User: The target is superoxide reductase from Eubacteriales: MKFFKCNNDSLVVPVTKNFTSTDSLQSAEEITPNTVDAAEEKHKPVVTVSGKNVTVNVGSVAHPMTEEHSITSVILETQNGGQFKYLPHDSEPIVHFELGSSDQPIAAYAYCNLHGLWKVDID

The starting minibinder is: GKYSIIVIRPDGTFNWTYVKNVKIKLVKDKDDDDVYILYIYDEDTGELTEIRIPEKNYLYLEHDEDDEDEVVLLWFKDKDTGNLYLIQNASR

Here is the predicted structure of the unmutated complex.
Amino acid sequence: MKFFKCNNDSLVVPVTKNFTSTDSLQSAEEITPNTVDAAEEKHKPVVTVSGKNVTVNVGSVAHPMTEEHSITSVILETQNGGQFKYLPHDSEPIVHFELGSSDQPIAAYAYCNLHGLWKVDID
Amino acid sequence: GKYSIIVIRPDGTFNWTYVKNVKIKLVKDKDDDDVYILYIYDEDTGELTEIRIPEKNYLYLEHDEDDEDEVVLLWFKDKDTGNLYLIQNASR
Repeated sequence: MKFFKCNNDSLVVPVTKNFTSTDSLQSAEEITPNTVDAAEEKHKPVVTVSGKNVTVNVGSVAHPMTEEHSITSVILETQNGGQFKYLPHDSEPIVHFELGSSDQPIAAYAYCNLHGLWKVDID
Repeated sequence: GKYSIIVIRPDGTFNWTYVKNVKIKLVKDKDDDDVYILYIYDEDTGELTEIRIPEKNYLYLEHDEDDEDEVVLLWFKDKDTGNLYLIQNASR
């Protein structure tokens, strides 16, 4: 799965391996998770799975949530696909997902508008 | 083939689903010049789904080079929900 950034505050998730055919993504910068030197305890997602419910906290120490510095989005990658949710800057850095039937979580991602993309694998 | 189906909601949240062993074709309705019919055939179950897409809701289509009915990339908007759908062939 490839991730792109169109500006400092946005994350774009291509749904195919070859997303370069769309004009809206031609200026997007590809980003790699876990490559920015910043506090791992505030950025690495922490995932709790209970049945079909997946809760993602960012991170083990809650990340700041302000207009200037926030977790702007969270992604859940699953065997059958995934989900993307925006977070308002005035909310807690917590997202709830519900898995589809016969689906299994693979990874969670969090995007910080200052410190980039962060990933944790889900066993 | 294999496809990715993305649903983007008006608030910008979205989900995607990988589907395999399906055939997805878009064909212009021969009785209505203003409508396309999206056929989704599940090769595992034999289920056929037909979705009527008014031309005014159709945004973009890319066909396979060897089969002009086979969808490589399709964008369309559902006016009832405001959802944007993106269907991509993940095998090509």

Advisor: Every structure and change in binding described here is a computed prediction, with nothing measured.

User: Round 1 changes the binder's Thr13 to Trp and Tyr18 to Ser. What happens?

Advisor: The variant is expected to be a much weaker binder than the starting design, our baseline. Both positions lie on binder strand 2. Thr13 grazes target Phe84, Lys85 and Tyr86, while Tyr18 rests against target Asn80 and Gly81 and forms a backbone hydrogen bond with the former. Serine may sacrifice that packing, but no reliable pose emerges to show it.

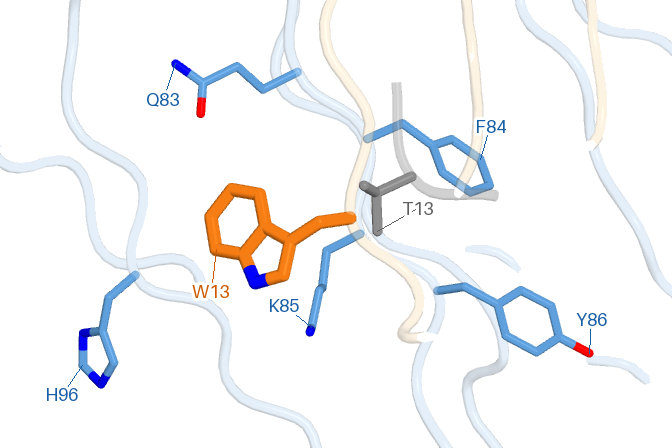
Thr13 to Trp near target Phe84, Lys85 and Tyr86, with the old side chain gray, the new one orange and target residues blue. Throughout, dashed lines are the polar contacts of just the one model drawn; the text goes by what most predictions agree on, which may be fewer bonds.

User: What about Ile6 to Pro and Trp75 to Asn in round 2?

Advisor: They underperform badly in silico. Ile6, on binder strand 1, packs against target Val15; Trp75, on strand 6, has no consistent target contact. The new complex is uncertain, though proline lacks a backbone NH and could disrupt its strand.

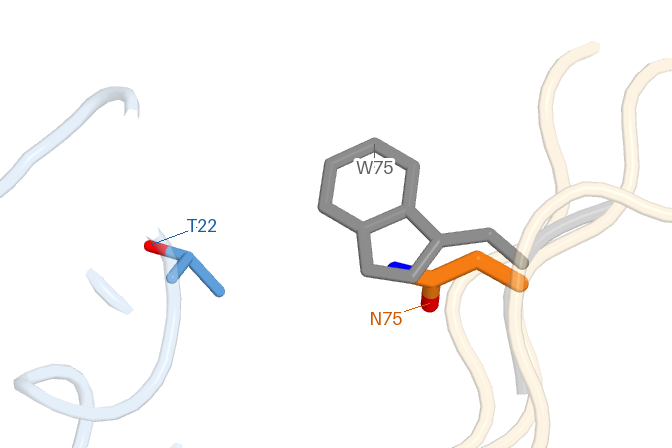
Trp75 to Asn, overlaid on the baseline pose, with target Thr22.

User: Round 3 takes Trp16 to Ser and Gln88 to Trp. How does it fare?

Advisor: A much weaker binder is expected, with no dependable placement. The binder's Trp16 spreads across target Met1, Val15, Ile75 and Gly81 through Gln83, a surface serine is probably too small to cover. Gln88, on binder strand 7, hydrogen bonds to target Thr16, so either loss could matter.

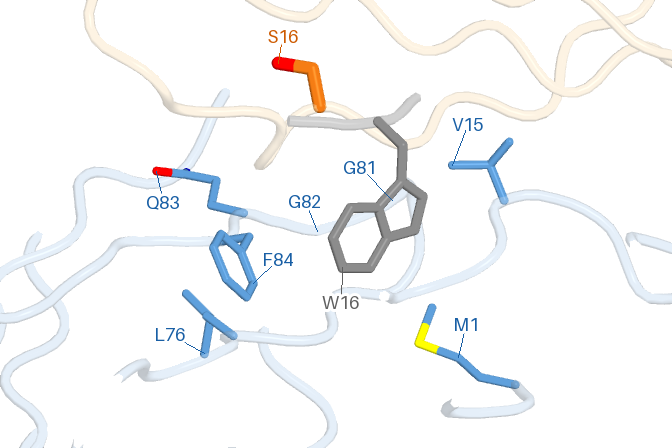
Trp16 to Ser on the baseline pose, among target Met1, Val15, Gly81, Gly82 and Gln83.

User: And round 4, Pro10 to Val with Phe14 to Gly?

Advisor: This pair underperforms by a wide margin in silico. Pro10 sits in a binder loop without a stable target contact. Phe14, on strand 2, meets target Phe84 through both packing and a backbone hydrogen bond. Both substitutions could loosen the backbone, but the variant's pose is unresolved and their effects cannot be separated.

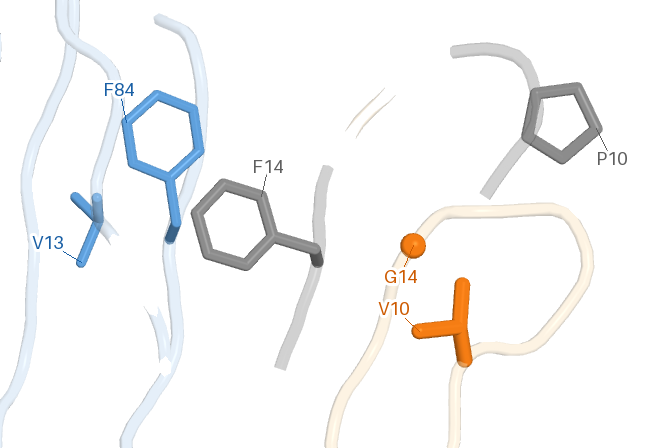
Phe14 to Gly and Pro10 to Val on the baseline pose, with target Val13 and Phe84.

User: Round 5 combines Tyr18 to Leu, Leu86 to Ala and Arg92 to Leu. What is the result?

Advisor: It is expected to be a weaker binder. Leu86 on binder strand 7 only brushes target Phe19, as the binder's loop residue Arg92 does target Asn18. Losing the tyrosine ring beside target Asn80 and Gly81 may contribute, though the new contacts are uncertain.

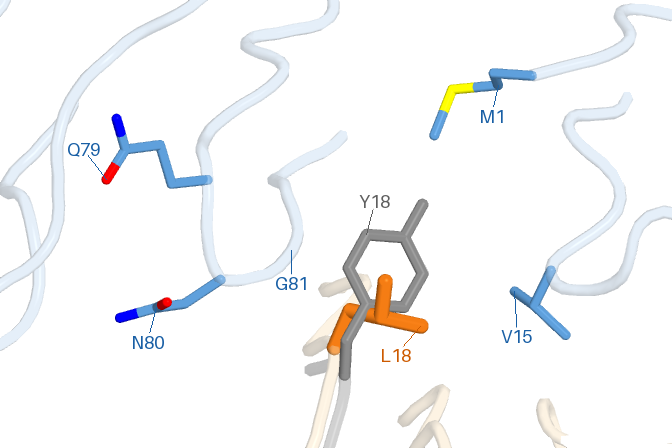
Tyr18 to Leu on the baseline pose, beside target Gln79, Asn80 and Gly81.

User: How do Phe14 to Ser and Asn15 to Phe do in round 6?

Advisor: In silico, they greatly underperform. These binder neighbors originally lie against target Phe84 and Gln83, respectively. The substitutions reverse an aromatic and polar pattern that matches those partners, but without a trustworthy pose the cause stays open.

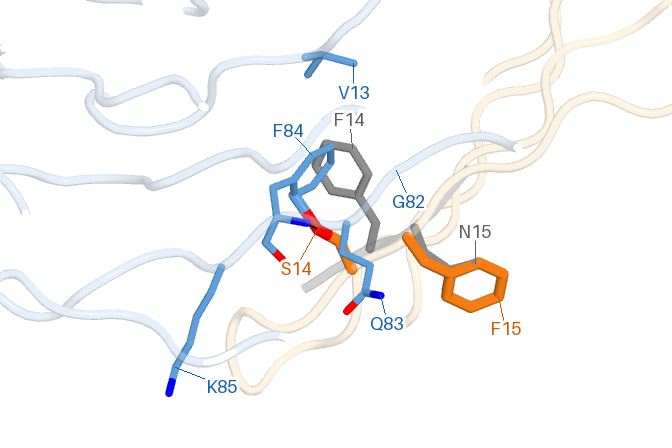
Phe14 to Ser and Asn15 to Phe, opposite target Gln83 and Phe84.

User: Round 7 brings Arg9 to Asn, Asn15 to Ser and Tyr18 to Gln. What follows?

Advisor: The expectation is a weaker binder, with no clear docking arrangement. Arg9, on binder strand 1, has no regular target partner. The smaller side chains at 15 and 18 may offer less surface to target Gln83, Asn80 and Gly81.

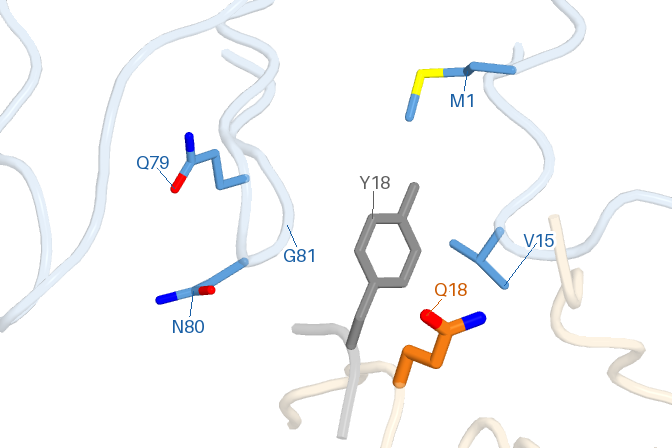
Tyr18 to Gln on the baseline pose, near target Asn80 and Gly81.

User: What of round 8, with Ile6 to Trp, Phe14 to Met and Tyr18 to Met?

Advisor: It underperforms severely in silico. Tryptophan adds bulk where the binder meets target Val15, while flexible methionines replace the rings against target Phe84 and Asn80. Crowding or looser packing is plausible, but the modelled complex is too uncertain to tell.

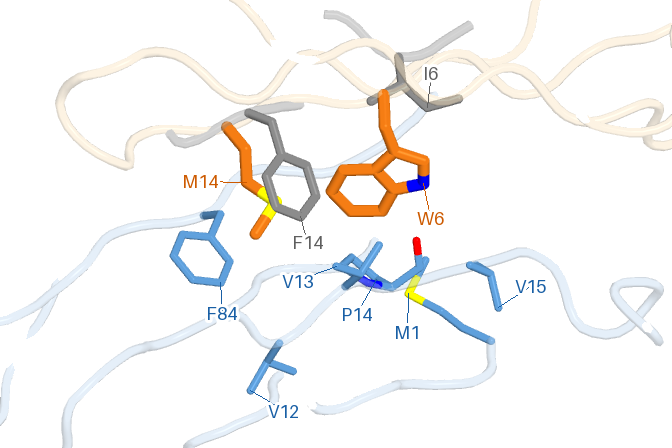
Phe14 to Met and Ile6 to Trp, with target Val13, Pro14, Val15 and Phe84.

User: Round 9 changes Asp11 to Tyr, Asn15 to Gln and Thr17 to Leu. How does that compare?

Advisor: This design is expected to be a far weaker binder. In the baseline, loop residue Asp11 skims target Tyr86, Asn15 contacts target Gln83, and Thr17 grazes target Asn80 and Gly81. All three side chains grow, and no reliable pose shows how they would fit.

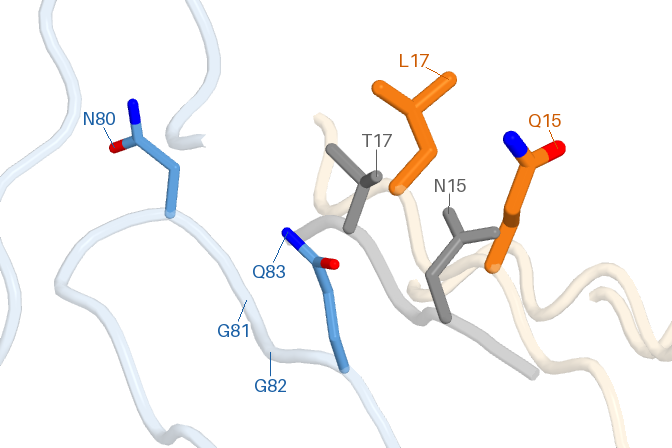
Thr17 to Leu and Asn15 to Gln on the baseline pose, along target Asn80 through Gln83.

User: And Phe14 to Trp with Trp75 to Asn, in round 10?

Advisor: The combination underperforms in silico, and its placement is unclear. A larger ring may fit poorly against target Phe84. Alternatively, removing the binder's Trp75, as in round 2, may disturb its own fold.

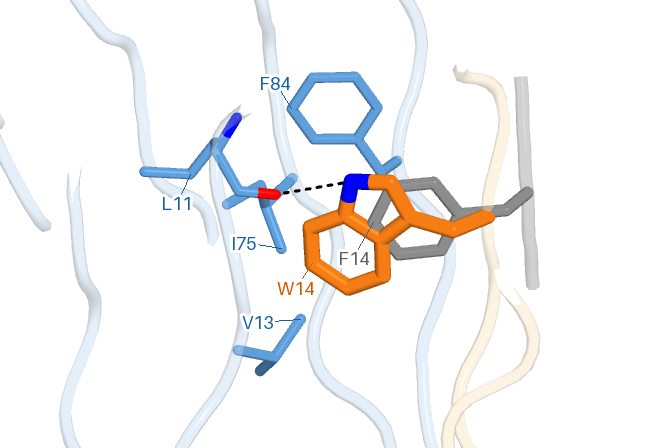
Phe14 to Trp among target Leu11, Val13, Ile75 and Phe84.

User: Round 11 tries Asp11 to Val and Leu86 to Val. What is predicted?

Advisor: A weaker binder is expected. The original residues make only glancing contact with target Tyr86 and Phe19, respectively, and the variant has no dependable pose. The contacts do not explain this result.

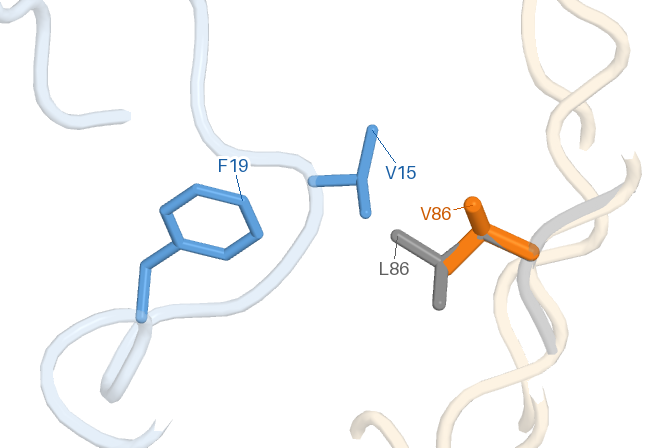
Leu86 to Val on the baseline pose, near target Val15 and Phe19.

User: What do Ile6 to Tyr and Thr13 to Leu give in round 12?

Advisor: They underperform heavily in silico, leaving the complex unresolved. The binder's Thr13 has little contact to lose, whereas Ile6 sits against target Val15. As in round 8, a large ring at 6 might crowd this arrangement, though neither round isolates it.

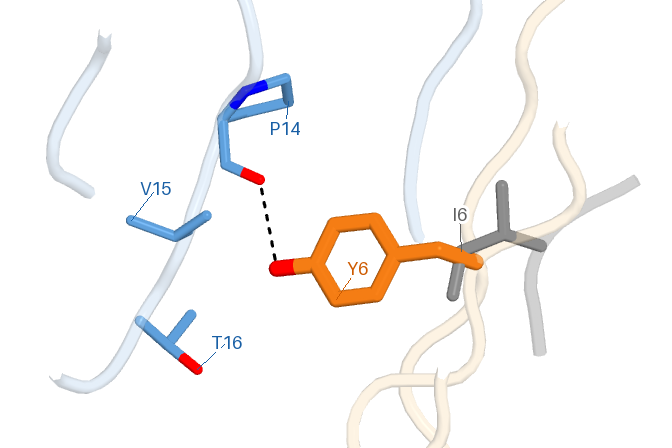
Ile6 to Tyr beside target Pro14, Val15 and Thr16.

User: Round 13 pairs Tyr18 to Gln with Gln88 to Thr. How does it do?

Advisor: It is expected to be a much weaker binder. The binder's Gln88 packs against target Val15 and hydrogen bonds to target Thr16, including its backbone. Threonine may be too short to do the same, and the ring beside target Asn80 also goes. The new contacts cannot be assigned.

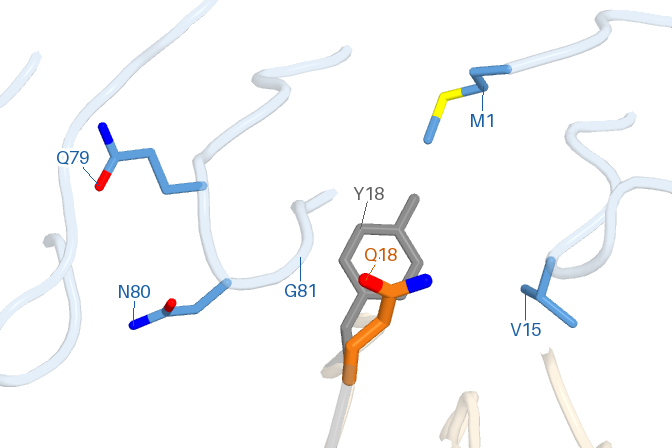
Tyr18 to Gln on the baseline pose, with target Gln79, Asn80 and Gly81.

User: Round 14 pairs Phe14 to Gly with Asn15 to Gln. What happens?

Advisor: This variant is expected to be a much stronger binder and becomes the baseline. Gly14 gives up packing against target Phe84 but keeps the backbone hydrogen bond, and Gln15 still contacts target Gln83. The binder shifts: its Ile6 and Ile8 now reach target Phe84, and its Gly12 gains a backbone hydrogen bond with target Tyr86. In exchange, Trp16 loses its packing against target Gln83, and Gln88 against target Thr16.

Removing the ring plausibly lets strand 1 approach and the strand pairing extend. Still, each substitution appears with other partners in a poorly performing variant, in rounds 4 and 9, so neither earns the credit alone.

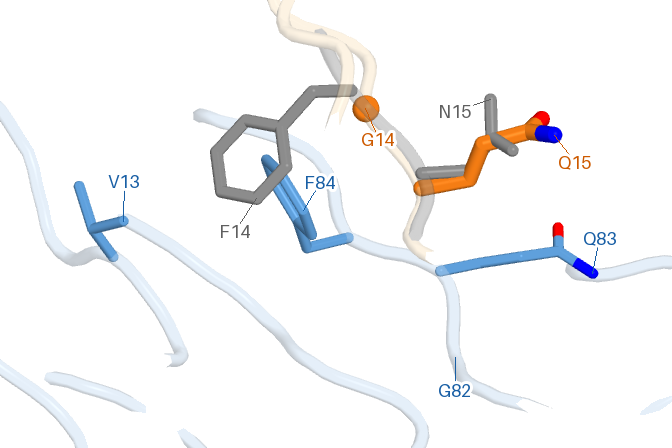
Phe14 to Gly and Asn15 to Gln, opposite target Gly82, Gln83 and Phe84.

User: How about Ile8 to Phe and Thr13 to Ile in round 15?

Advisor: They match the baseline in silico and are not kept. Binder position 8 retains target Phe84 while trading target Leu11 for Val13, apparently an even hydrophobic exchange. Position 13 lies against target Lys85 either way, and Trp16 regains target Gln83.

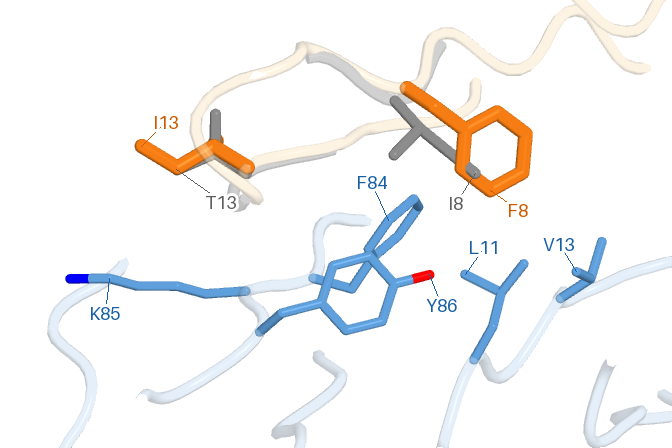
Ile8 to Phe and Thr13 to Ile, with target Leu11, Val13, Phe84 and Lys85.

User: Round 16 makes Thr13 to Leu, Gln15 to Phe and Leu59 to Gln. What comes of it?

Advisor: Predicted binding is about the same, so the baseline stays. Leu13 and Phe15 maintain contact with target Lys85 and Gln83, while Gln59, on binder strand 5, newly reaches target Ser21. The pose moves, bringing Ile8 to target Phe19 and Trp16 to target Leu11 and Val13. Losses may offset this: Trp16 leaves target Met1, and Tyr18 loses its backbone bond to target Asn80.

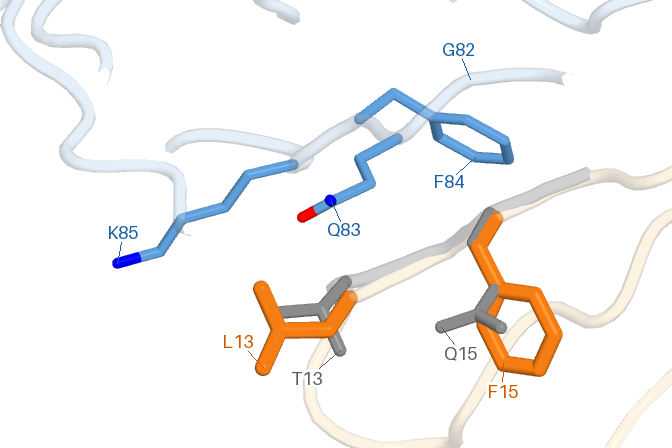
Gln15 to Phe and Thr13 to Leu, along target Gly82 through Lys85.

User: And round 17, Ile6 to Phe with Arg92 to Lys?

Advisor: Performance in silico is essentially unchanged, and neither is carried forward. Phe6 keeps isoleucine's contact with target Pro14 but loses target Phe84, and Lys92 merely brushes target Lys17. A ring at 6 seems tolerated in this baseline, without evident benefit.

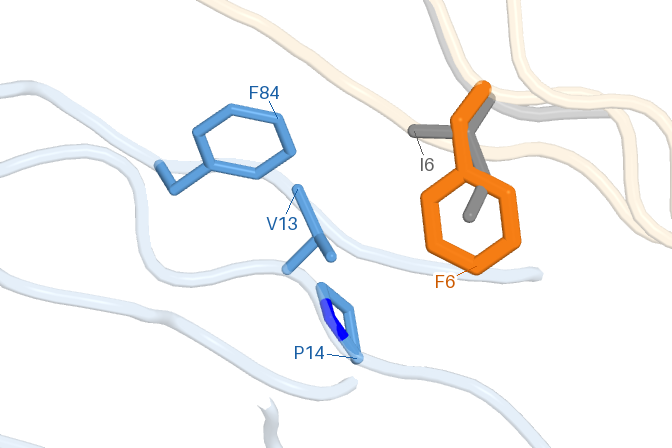
Ile6 to Phe near target Val13, Pro14 and Phe84.

User: Round 18 changes Ser4 to Val, Ile6 to Val and Gln15 to Asn. How does it fare?

Advisor: It outperforms the baseline in silico, and all three substitutions are kept. On binder strand 1, position 4 loses its faint contact with target Thr16, and Val6 holds target Phe84 but releases target Pro14. Asn15 still meets target Gln83, while Tyr18 loses its backbone bond to target Asn80. These contacts do not explain the gain, although valine's preference for strands may help.

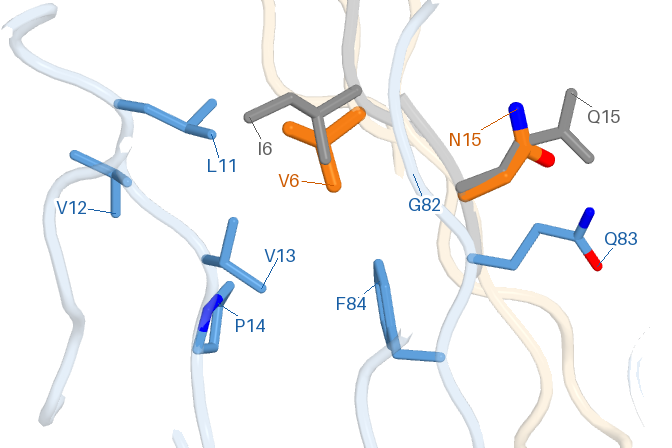
Ile6 to Val and Gln15 to Asn, with target Pro14, Gln83 and Phe84.

User: What about Tyr18 to Lys and Tyr58 to Ile in round 19?

Advisor: The result is expected to be a stronger binder and replaces the baseline. Tyr18 lies against target Asn80 and Gly81; Lys18 keeps the Asn80 packing, restores the backbone bond to it, and hydrogen bonds to the backbone of target Gln79. Lysine's long chain and terminal donor may suit this loop's carbonyls. Binder loop position 58 has no consistent target contact either way, but could contribute indirectly. Elsewhere, the binder's Tyr60 gains packing against target Leu25 and Gln88 against target Thr16, to which the backbone of binder Asn89 now hydrogen bonds.

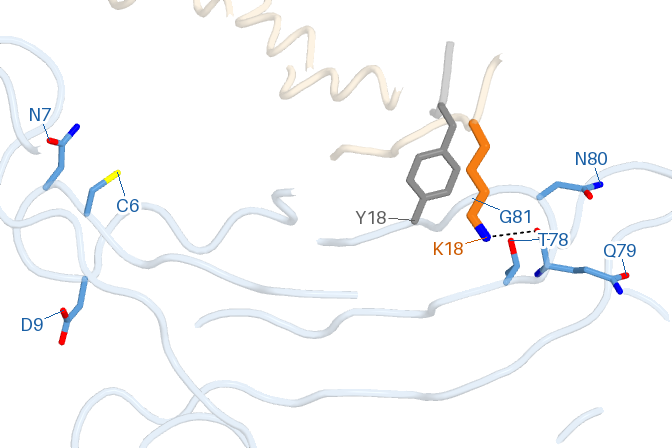
Tyr18 to Lys beside target Thr78, Gln79, Asn80 and Gly81.

User: Which design is best overall?

Advisor: The round 19 design, which is expected to be a much stronger binder than the start. It carries Ser4 to Val, Ile6 to Val, Phe14 to Gly, Tyr18 to Lys and Tyr58 to Ile, with position 15 back at Asn.

Its sequence is: GKYVIVVIRPDGTGNWTKVKNVKIKLVKDKDDDDVYILYIYDEDTGELTEIRIPEKNILYLEHDEDDEDEVVLLWFKDKDTGNLYLIQNASR

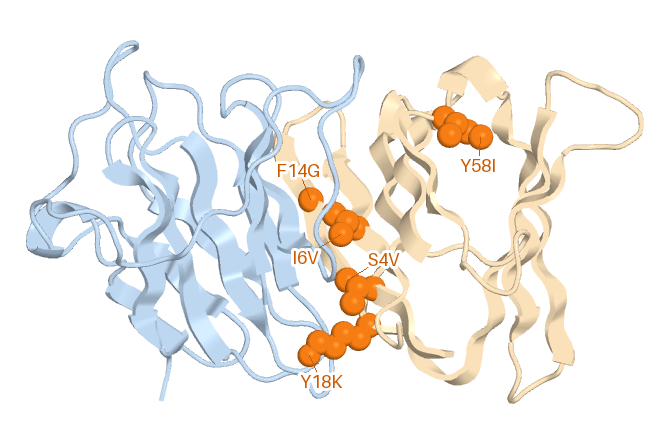
The final complex, with the target pale blue, the binder pale orange and side chains that differ from the start as orange spheres.

User: What does this target want from a binder?

Advisor: The predictions favor backbone pairing along a strand, with binder Gly12, Gly14, Trp16 and Lys18 bonding to target Tyr86, Phe84, Gly82 and Asn80, respectively. In the best arrangement, glycine at 14 appears to leave room for the aliphatic Val6 and Ile8 to cover target Phe84. A large aromatic at 16 spans target Met1, Pro14, Ile75 and Phe84, while long hydrogen bond donors at 18 and 88 reach the target backbone at Gln79 and at Pro14 and Thr16. The binder's Tyr60, Leu73 and Trp75 supply hydrophobic cover for target Phe19.

Binder positions 13 and 15 seem fairly tolerant once that pairing forms. The predictions argue against proline in strand 1, shrinking Trp16 or Trp75, and replacing Gln88, and larger rings at 6 or 8 show no advantage. Because every substitution comes in combination with others, these preferences remain inferences that depend on the surrounding sequence.